The surface that this antibody Fv covers on the dipteran Protein enhancer of rudimentary-like is part loop and part helix. A loop rich in lysine and arginine leads into a helical face, where aliphatic and aromatic side chains lie among charges of both signs.

The target sequence is: MSHTILLVQPGACPQSRTFCDYESLNECMEGVCKSYEDHLKKLYPNKRTIKYEIGQLFDFIDTMRDICCLVYQKTTRTYAPFNKKWIKDKLYVMLRSAS

The starting binder is: VH: EVQLVQSGAEVKKPGASVKVSCKASGYTFTDFNIHWVRQAPGQGLEWIGYIGPDDGETTYARKFQGRVTMTADTSTSTVYMELSSLRSEDTAVYYCARPDVIGIPYFLYWGQGTLVTVSS VL: DVQVTQSPSSLSASVGDRVTITCRSSQSLSLDEYHHGLSWYLHKPGKAPQLLIYEASTRASGVPDRFSGSGSGTDFTLTISSLQPEDFATYYCQQYRTSPLTFGQGTKVEIK

Folding the sequences together gives this model.
Amino acid sequence: MSHTILLVQPGACPQSRTFCDYESLNECMEGVCKSYEDHLKKLYPNKRTIKYEIGQLFDFIDTMRDICCLVYQKTTRTYAPFNKKWIKDKLYVMLRSAS
Amino acid sequence: EVQLVQSGAEVKKPGASVKVSCKASGYTFTDFNIHWVRQAPGQGLEWIGYIGPDDGETTYARKFQGRVTMTADTSTSTVYMELSSLRSEDTAVYYCARPDVIGIPYFLYWGQGTLVTVSS
Amino acid sequence: DVQVTQSPSSLSASVGDRVTITCRSSQSLSLDEYHHGLSWYLHKPGKAPQLLIYEASTRASGVPDRFSGSGSGTDFTLTISSLQPEDFATYYCQQYRTSPLTFGQGTKVEIK
Repeated sequence: MSHTILLVQPGACPQSRTFCDYESLNECMEGVCKSYEDHLKKLYPNKRTIKYEIGQLFDFIDTMRDICCLVYQKTTRTYAPFNKKWIKDKLYVMLRSAS
Repeated sequence: EVQLVQSGAEVKKPGASVKVSCKASGYTFTDFNIHWVRQAPGQGLEWIGYIGPDDGETTYARKFQGRVTMTADTSTSTVYMELSSLRSEDTAVYYCARPDVIGIPYFLYWGQGTLVTVSS
Repeated sequence: DVQVTQSPSSLSASVGDRVTITCRSSQSLSLDEYHHGLSWYLHKPGKAPQLLIYEASTRASGVPDRFSGSGSGTDFTLTISSLQPEDFATYYCQQYRTSPLTFGQGTKVEIK
């Protein structure tokens, strides 16, 4: 329900900055996972399925120079910023519940 | 109910190979990696590696690289671990194990264990 | 590779005793602010290992309340508040923060 904007700078170059927006926080977290899955597909294009452990996903996130998200707050009609640690916590909860 | 049922005990001579099976039931076989862990007499638990049954991809601990081969047969929901060039220090109980949840490898489900004895 | 080292290697205790086992990791096992890639197992001869604790402090389903885990970063503790006859076993910590997965050397808890 909360519109969410993911902000990413993968490397040191400011021109690498990008963003994606999502209709919900859950979709944003799925989008982060999808980004890692796409990275794995590029590394291993012949694999039929993409699988990974939580530590691998989090190490990938830690390779990024910067990652954060802005989450719409209905009560204030503003976007609240959340950092990498918060994103990892939400990813952990989501991935644990998926099984 | 999730179950992992392993093949029976084996006695082998040094230099031979052994192939241990682990038949899975009670869940979608291809959703989870199957890990192998062993315990030699008087020793602790030692992780060997895992196989992804959906794609056959494996990861082995460095100590076993080159001697271990894991395979999966999705038609029988069975994983196999083959250890070659056996030595007396390979005498151990071998366990297959499945994680509790996908992608977070702590092991809730274990096979009953298979004793492999290597003696001349 | 991440090494995990248990202490003590063995201990003798009586039914009803409080038992504390430590596990120290060569690197941080933090997954996120609240979760750590560390689990504890109970192992008896002739039986499969039994999961007791995951995420350093969360009891697995069906594990009695007398088992508790604590710690963060590199230092972790398993506590058995009142040892029962069925608790005489060997206990292992296992890290799952980073591949390869590694187990502690084990702590044997023996009846006095």

Binder residues carry the prefix H: for the heavy chain or L: for the light chain, and target residues have none. Numbering runs sequentially along each chain and follows no antibody scheme. Every structure and binding outcome here is a prediction from a modeled interface, not a measurement. Each variant is built on the parent sequence, meaning the best design up to that point.

The variant H:G52D + H:E57D alters CDR-H2, where H:G52 only grazes K51 and H:E57 rests against K47. The binder bearing these mutations is predicted to stick to the target better than the parent sequence, and both are kept. H:D52 lies along K51 and forms a salt bridge with it, while H:D57 forms one with K47. The neighbors adjust: K51 gains a backbone hydrogen bond with H:T30 but loses its hydrogen bond to H:N33 and its salt bridge to H:D54, and H:D55 no longer bonds to T49. The likely benefit is a closer match of carboxylates to the basic loop, though the share of each mutation is unknown.

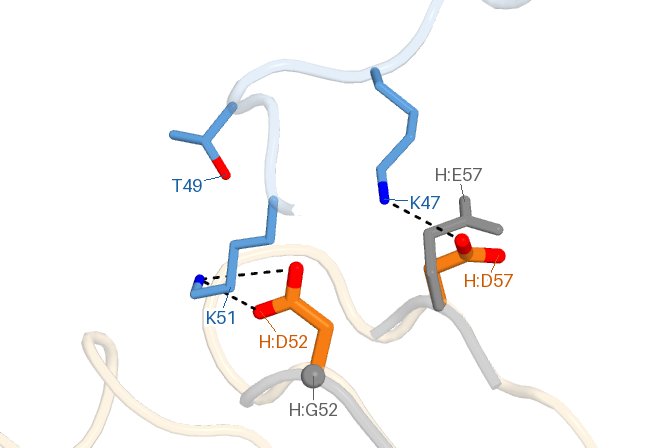
H:G52D + H:E57D are shown with K47, T49 and K51, with old side chains in gray, new ones in orange and target residues in blue. Throughout, dashed lines are the polar contacts of just the one model drawn; a bond that most other predictions lack is treated as absent in the text.

In H:V101K + L:E55A, both mutations border R96. H:V101 in CDR-H3 touches R96 and S99, while L:E55 in CDR-L2 makes a salt bridge with R96 and both contacts and hydrogen-bonds to Y92. Carrying this pair, the modeled complex appears far less stable than that of the parent sequence, which is retained. The binder cannot be placed reliably, so its new contacts are unknown. Removing an acidic partner of R96 while adding a positive charge beside it is a plausible cause.

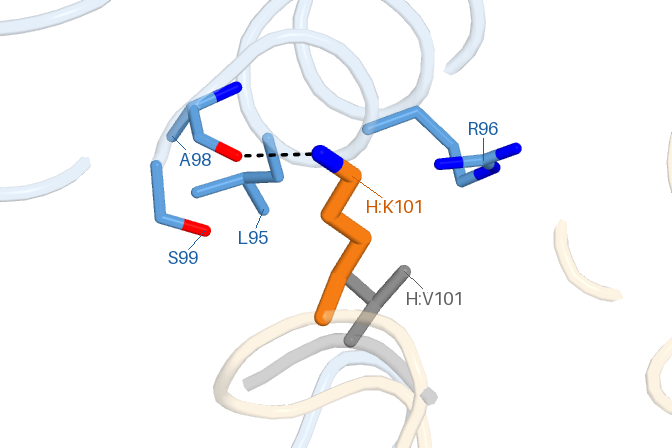
H:V101K is shown with target residues L95, R96, A98 and S99.

L:E33S + L:Y34K falls in CDR-L1, where L:E33 brushes K85 and L:Y34 leans on D89. The pair leaves the predicted hold on the target tighter and joins the parent sequence. L:S33 hydrogen-bonds to D89 through both backbone and side chain, whereas L:K34 hardly reaches it, and L:D32 shifts its packing from F58 toward D89. A small hydroxyl probably suits the surroundings of this aspartate better than a carboxylate does, and the loop's reduced negative charge may also help.

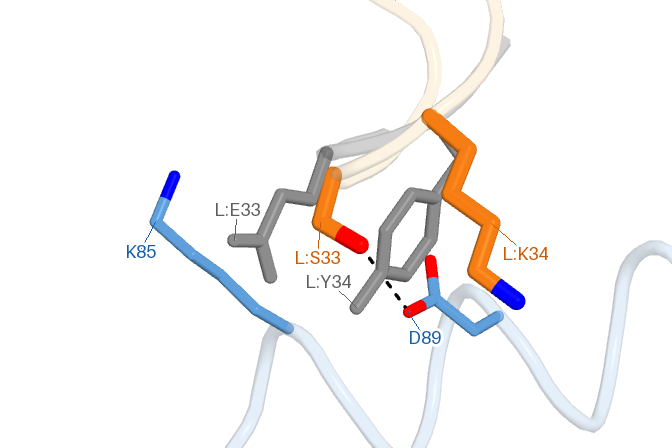
L:E33S + L:Y34K are shown with target residues K85 and D89.

H:G103L + L:H35Y enlarges two residues: H:G103, which shares a backbone-to-backbone hydrogen bond with I54, and L:H35, which sits against Y92. In the model, the combination hurts binding, and it is set aside. H:L103 keeps the backbone bond and reaches Y52 and L95, while L:Y35 touches Y92 and V93. However, R96 loses its salt bridge to H:D100 and its hydrogen bond to H:Y106. The added bulk may displace CDR-H3 enough to cost more in polar contacts than it returns in packing.

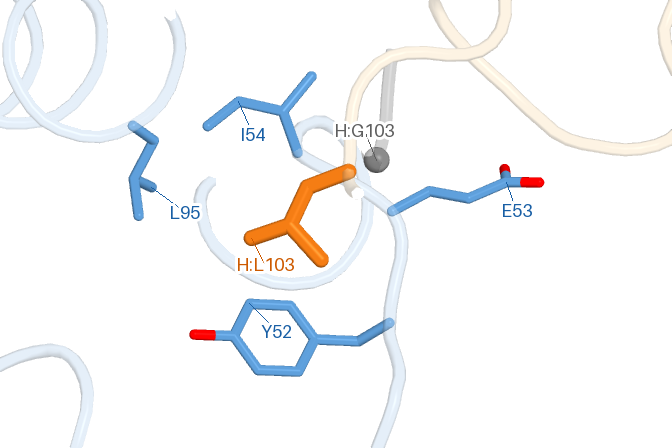
H:G103L is shown with target residues Y52, E53, I54 and L95.

H:T30D + H:Y106D replaces a CDR-H1 threonine whose backbone bonds to K51 and a CDR-H3 tyrosine that hydrogen-bonds to R96. This binder is expected to stick less well than the parent sequence, so neither mutation is kept. H:D30 preserves the backbone bond and H:D106 forms a salt bridge with R96, but the framework residue L:Y54 loses its hydrogen bond to that arginine. Since R96 already has acidic partners, another may not repay the cost of shedding its water and removing an aromatic ring. A contribution from H:T30D cannot be excluded.

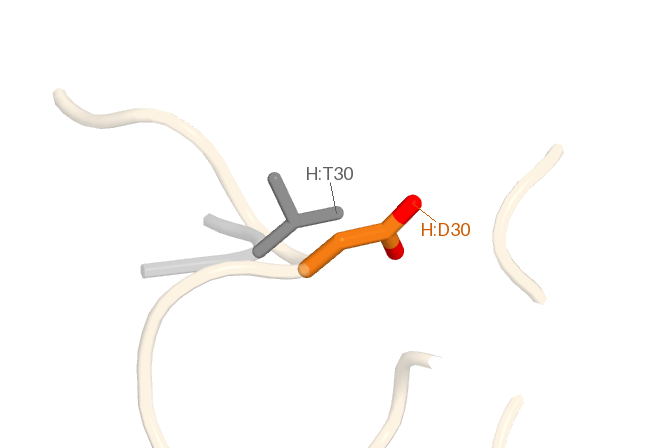
H:T30D is shown alone, with no target residue near enough to be drawn.

L:S30E changes a CDR-L1 serine that has no lasting contact with the target. The mutation tightens the computed hold relative to the parent sequence and is carried forward. L:E30 forms a salt bridge with K85, and no other contact changes. With only one mutation made, the gain belongs to the glutamate, presumably because it has the reach and charge to engage a lysine that serine leaves unused.

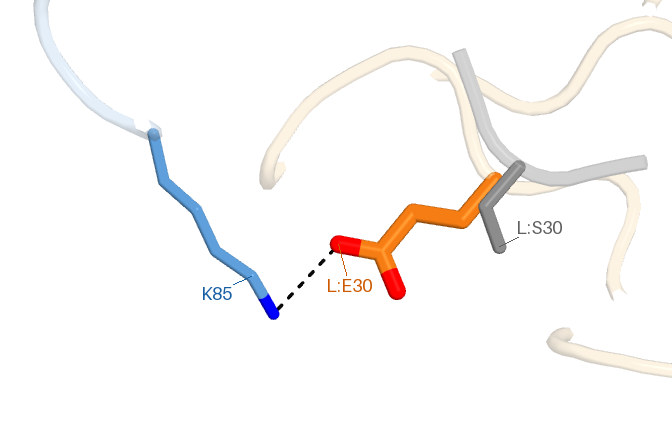
L:S30E is shown with target residue K85.

In H:F32Y + H:P105Y, tyrosines replace a phenylalanine that skims K51 and a proline that rests on E53. The pair neither helps nor hurts predicted binding to any clear degree, and the parent sequence stands. H:Y32 only skims K51 and S99, and H:Y105 still rests on E53. Elsewhere, L:S99 gains a hydrogen bond to E53 and L:D32 meets Y92, while H:V101 leaves R96 and L:R97 loses its bond to the G55 backbone. These gains and losses may roughly cancel.

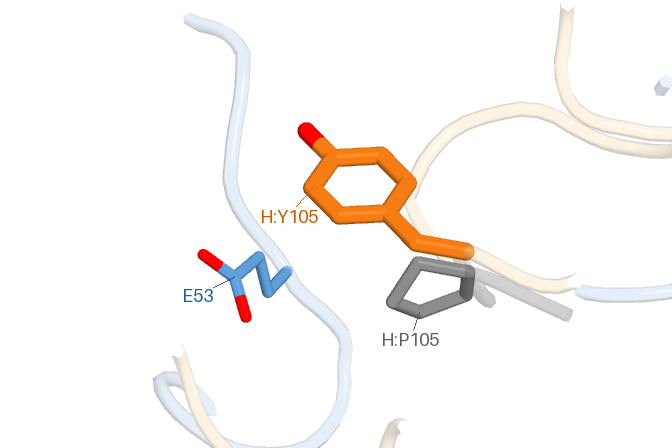
H:P105Y is shown with target residue E53.

H:I102K + L:D32S involves both chains. H:I102 bonds to S99 through its backbone, and L:D32 lies against K88 and D89, close to the latter's like charge. The binder bearing these mutations is predicted to stick about as well as the parent sequence and does not replace it. H:K102 retains the backbone bond, and L:S32 keeps the packing while adding a hydrogen bond to D89. L:L31 and L:K34 also gain contacts, but L:R97 loses its bond to G55. Relief of the charge repulsion looks favorable, so its benefit may be either small or offset by the lysine.

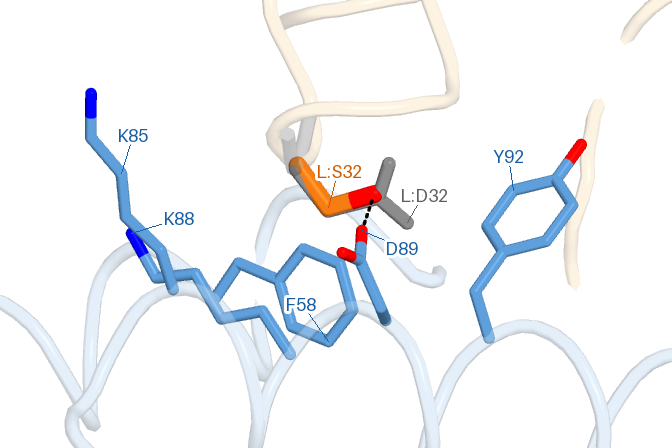
L:D32S is shown with target residues F58, K85, K88, D89 and Y92.

L:L31Y + L:D32S combines the same replacement beside K88 and D89 with a change to the adjacent leucine, which contacts F58. Carrying these mutations, the modeled complex appears more stable, and the variant becomes the parent sequence. L:Y31 spreads across I54, G55, F58 and Y92. L:S32 again hydrogen-bonds to D89, although L:S33 gives up its backbone bond there. Comparison with the preceding variant suggests that an aromatic ring covering this largely nonpolar patch is useful, but neither mutation is tested alone.

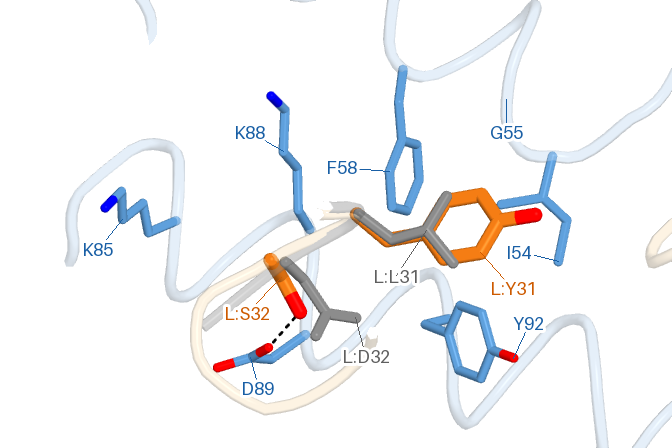
L:L31Y + L:D32S are shown with target residues I54, G55, F58, K85, K88, D89 and Y92.

H:I102H + L:Y31Q exchanges that tyrosine, together with the isoleucine whose backbone bonds to S99. The pair leaves the predicted hold far looser than that of the parent sequence and is dropped. H:H102 keeps the backbone bond and touches K51, and L:S33 regains its backbone bond to D89, but L:Q31 contacts only F58. A flexible polar amide probably covers the patch poorly, although the histidine may share responsibility.

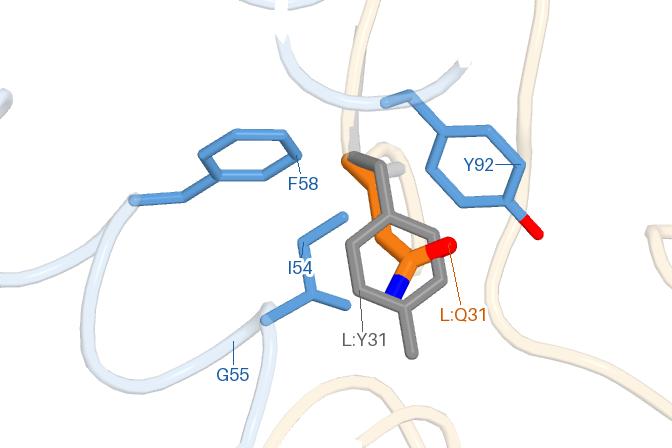
L:Y31Q is shown with target residues I54, G55, F58 and Y92.

H:P105I + L:Y31W replaces the proline on E53 and puts a larger ring where tyrosine spans I54, G55, F58 and Y92. The combination hurts computed binding, and the parent sequence is unchanged. Both new residues touch the same partners as the old ones. L:R97 loses its bond to G55, while H:D52 gains a salt bridge with K47 and L:S33 a backbone bond to D89. These contacts do not readily explain the decline.

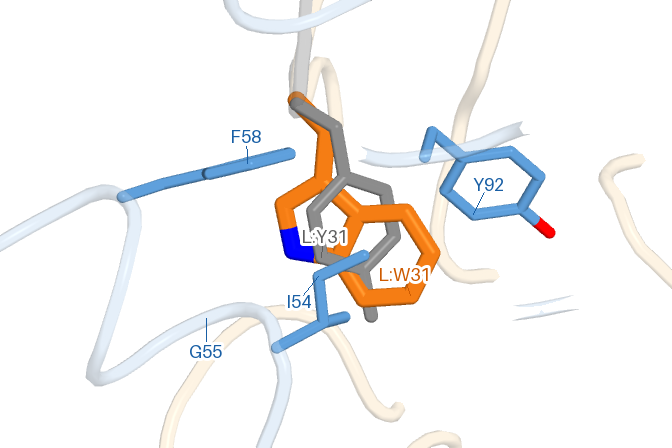
L:Y31W is shown with target residues I54, G55, F58 and Y92.

In H:I102T + L:S32Y, the outgoing residues are the isoleucine bonded to S99 and the serine that sits against K88 and hydrogen-bonds to D89. This binder is predicted to stick far worse than the parent sequence and is discarded. The model settles on no trustworthy arrangement of the complex. Tyrosine may be too large for a site that accommodates serine or aspartate, but its effect cannot be separated from that of the threonine.

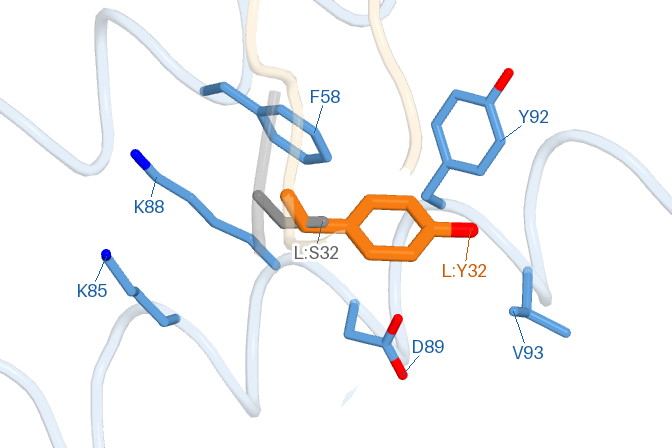
L:S32Y is shown with target residues F58, K85, K88, D89, Y92 and V93.

H:T30Y + H:I102N changes two residues that bond through their backbones, to K51 and S99 respectively. With these mutations, the modeled complex appears far less stable than with the parent sequence, and neither is kept. Neither new residue maintains contact with the target, and H:D54 loses a salt bridge with R48. Side chains influence how a loop sits, which may be why backbone bonds disappear even though the atoms that make them remain.

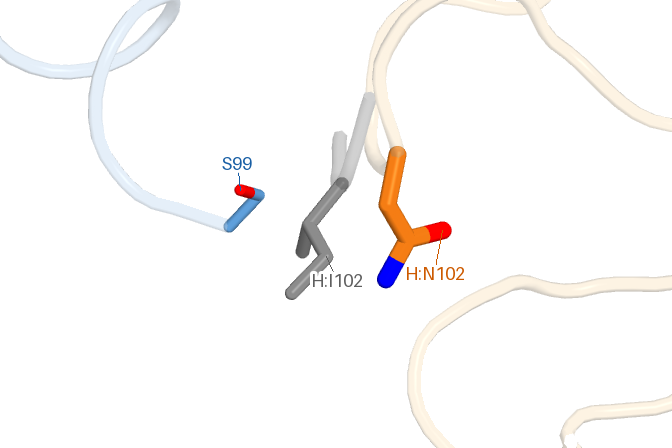
H:I102N is shown with target residue S99.

H:D31Q + H:I104Q replaces an aspartate at the fringe of K51 and an isoleucine nestled among I54, Y92 and R96. The pair loosens the predicted hold relative to the parent sequence and is not adopted. H:Q31 remains peripheral, while H:Q104 still touches I54 and Y92 and adds hydrogen bonds to Y92 and R96. H:D52 gains a salt bridge with K47, but H:D100 loses its own with R96. The new bonds probably fail to make up for that loss and for placing an amide in a nonpolar setting.

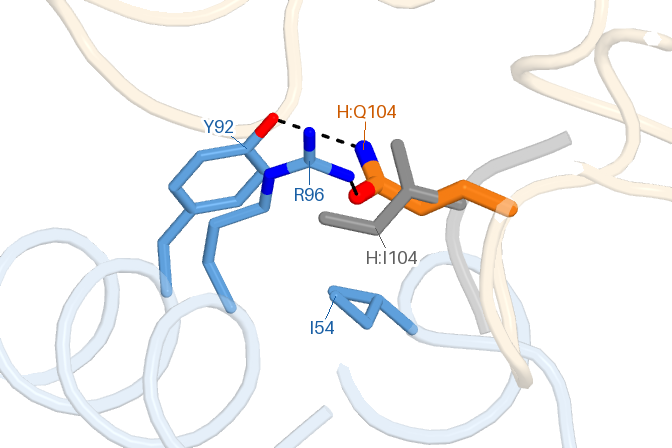
H:I104Q is shown with target residues I54, Y92 and R96.

H:P105Q + H:Y106F alters the proline against E53 and the tyrosine bonded to R96. In the model, this greatly hurts binding, and the parent sequence stays. H:Q105 still contacts E53, but H:F106, lacking the hydroxyl, scarcely meets R96. The lost hydrogen bond is a likely cause, consistent with the earlier decline when aspartate replaces this tyrosine. Removing the proline may also make the loop less rigid.

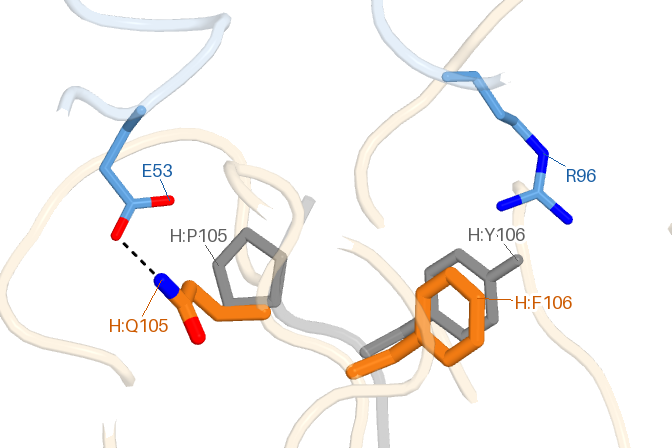
H:P105Q + H:Y106F are shown with target residues E53 and R96.

The highest-ranked design carries H:G52D + H:E57D + L:S30E + L:L31Y + L:D32S + L:E33S + L:Y34K. It is predicted to bind far better than the starting binder, and its interface is modeled with confidence.

Its sequence is: VH: EVQLVQSGAEVKKPGASVKVSCKASGYTFTDFNIHWVRQAPGQGLEWIGYIDPDDGDTTYARKFQGRVTMTADTSTSTVYMELSSLRSEDTAVYYCARPDVIGIPYFLYWGQGTLVTVSS VL: DVQVTQSPSSLSASVGDRVTITCRSSQSLEYSSKHHGLSWYLHKPGKAPQLLIYEASTRASGVPDRFSGSGSGTDFTLTISSLQPEDFATYYCQQYRTSPLTFGQGTKVEIK

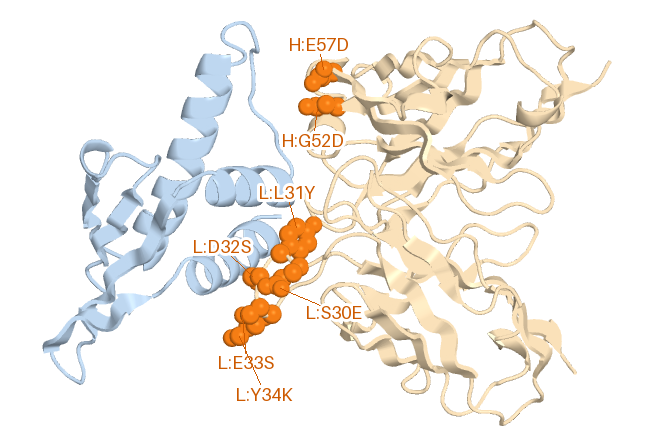
The whole final complex is shown with the target in pale blue, the binder in pale orange and the side chains that differ from the start as orange spheres.

On this target, the predictions favor acidic side chains facing the basic loop: aspartates at H:52, H:54, H:55 and H:57 pair with K47, R48 and K51. Along the helices, they favor glutamate at L:30 for K85, tyrosine at L:31 over I54, G55, F58 and Y92, and small, neutral hydrogen-bonding residues at L:32 and L:33 beside D89. The best design also sets L:K34 against D89 and pairs L:R97 with D59. Around R96 and Y92, the preferred arrangement keeps the carboxylates of H:D100 and L:E55, the tyrosines H:Y106 and L:Y54, and the nonpolar H:I104, while H:I102 and H:G103 supply backbone bonds to S99 and I54.

Predicted binding falls in variants that disturb the partners of R96, add bulk at H:103 or L:32, put glutamine or tryptophan at L:31, or lose the backbone bonds at H:30 and H:102. These cautions come from paired mutations, so they apply less certainly to any single residue. Across the series, the models tend to favor new contacts that suit the local charge and shape while leaving the network around R96 intact.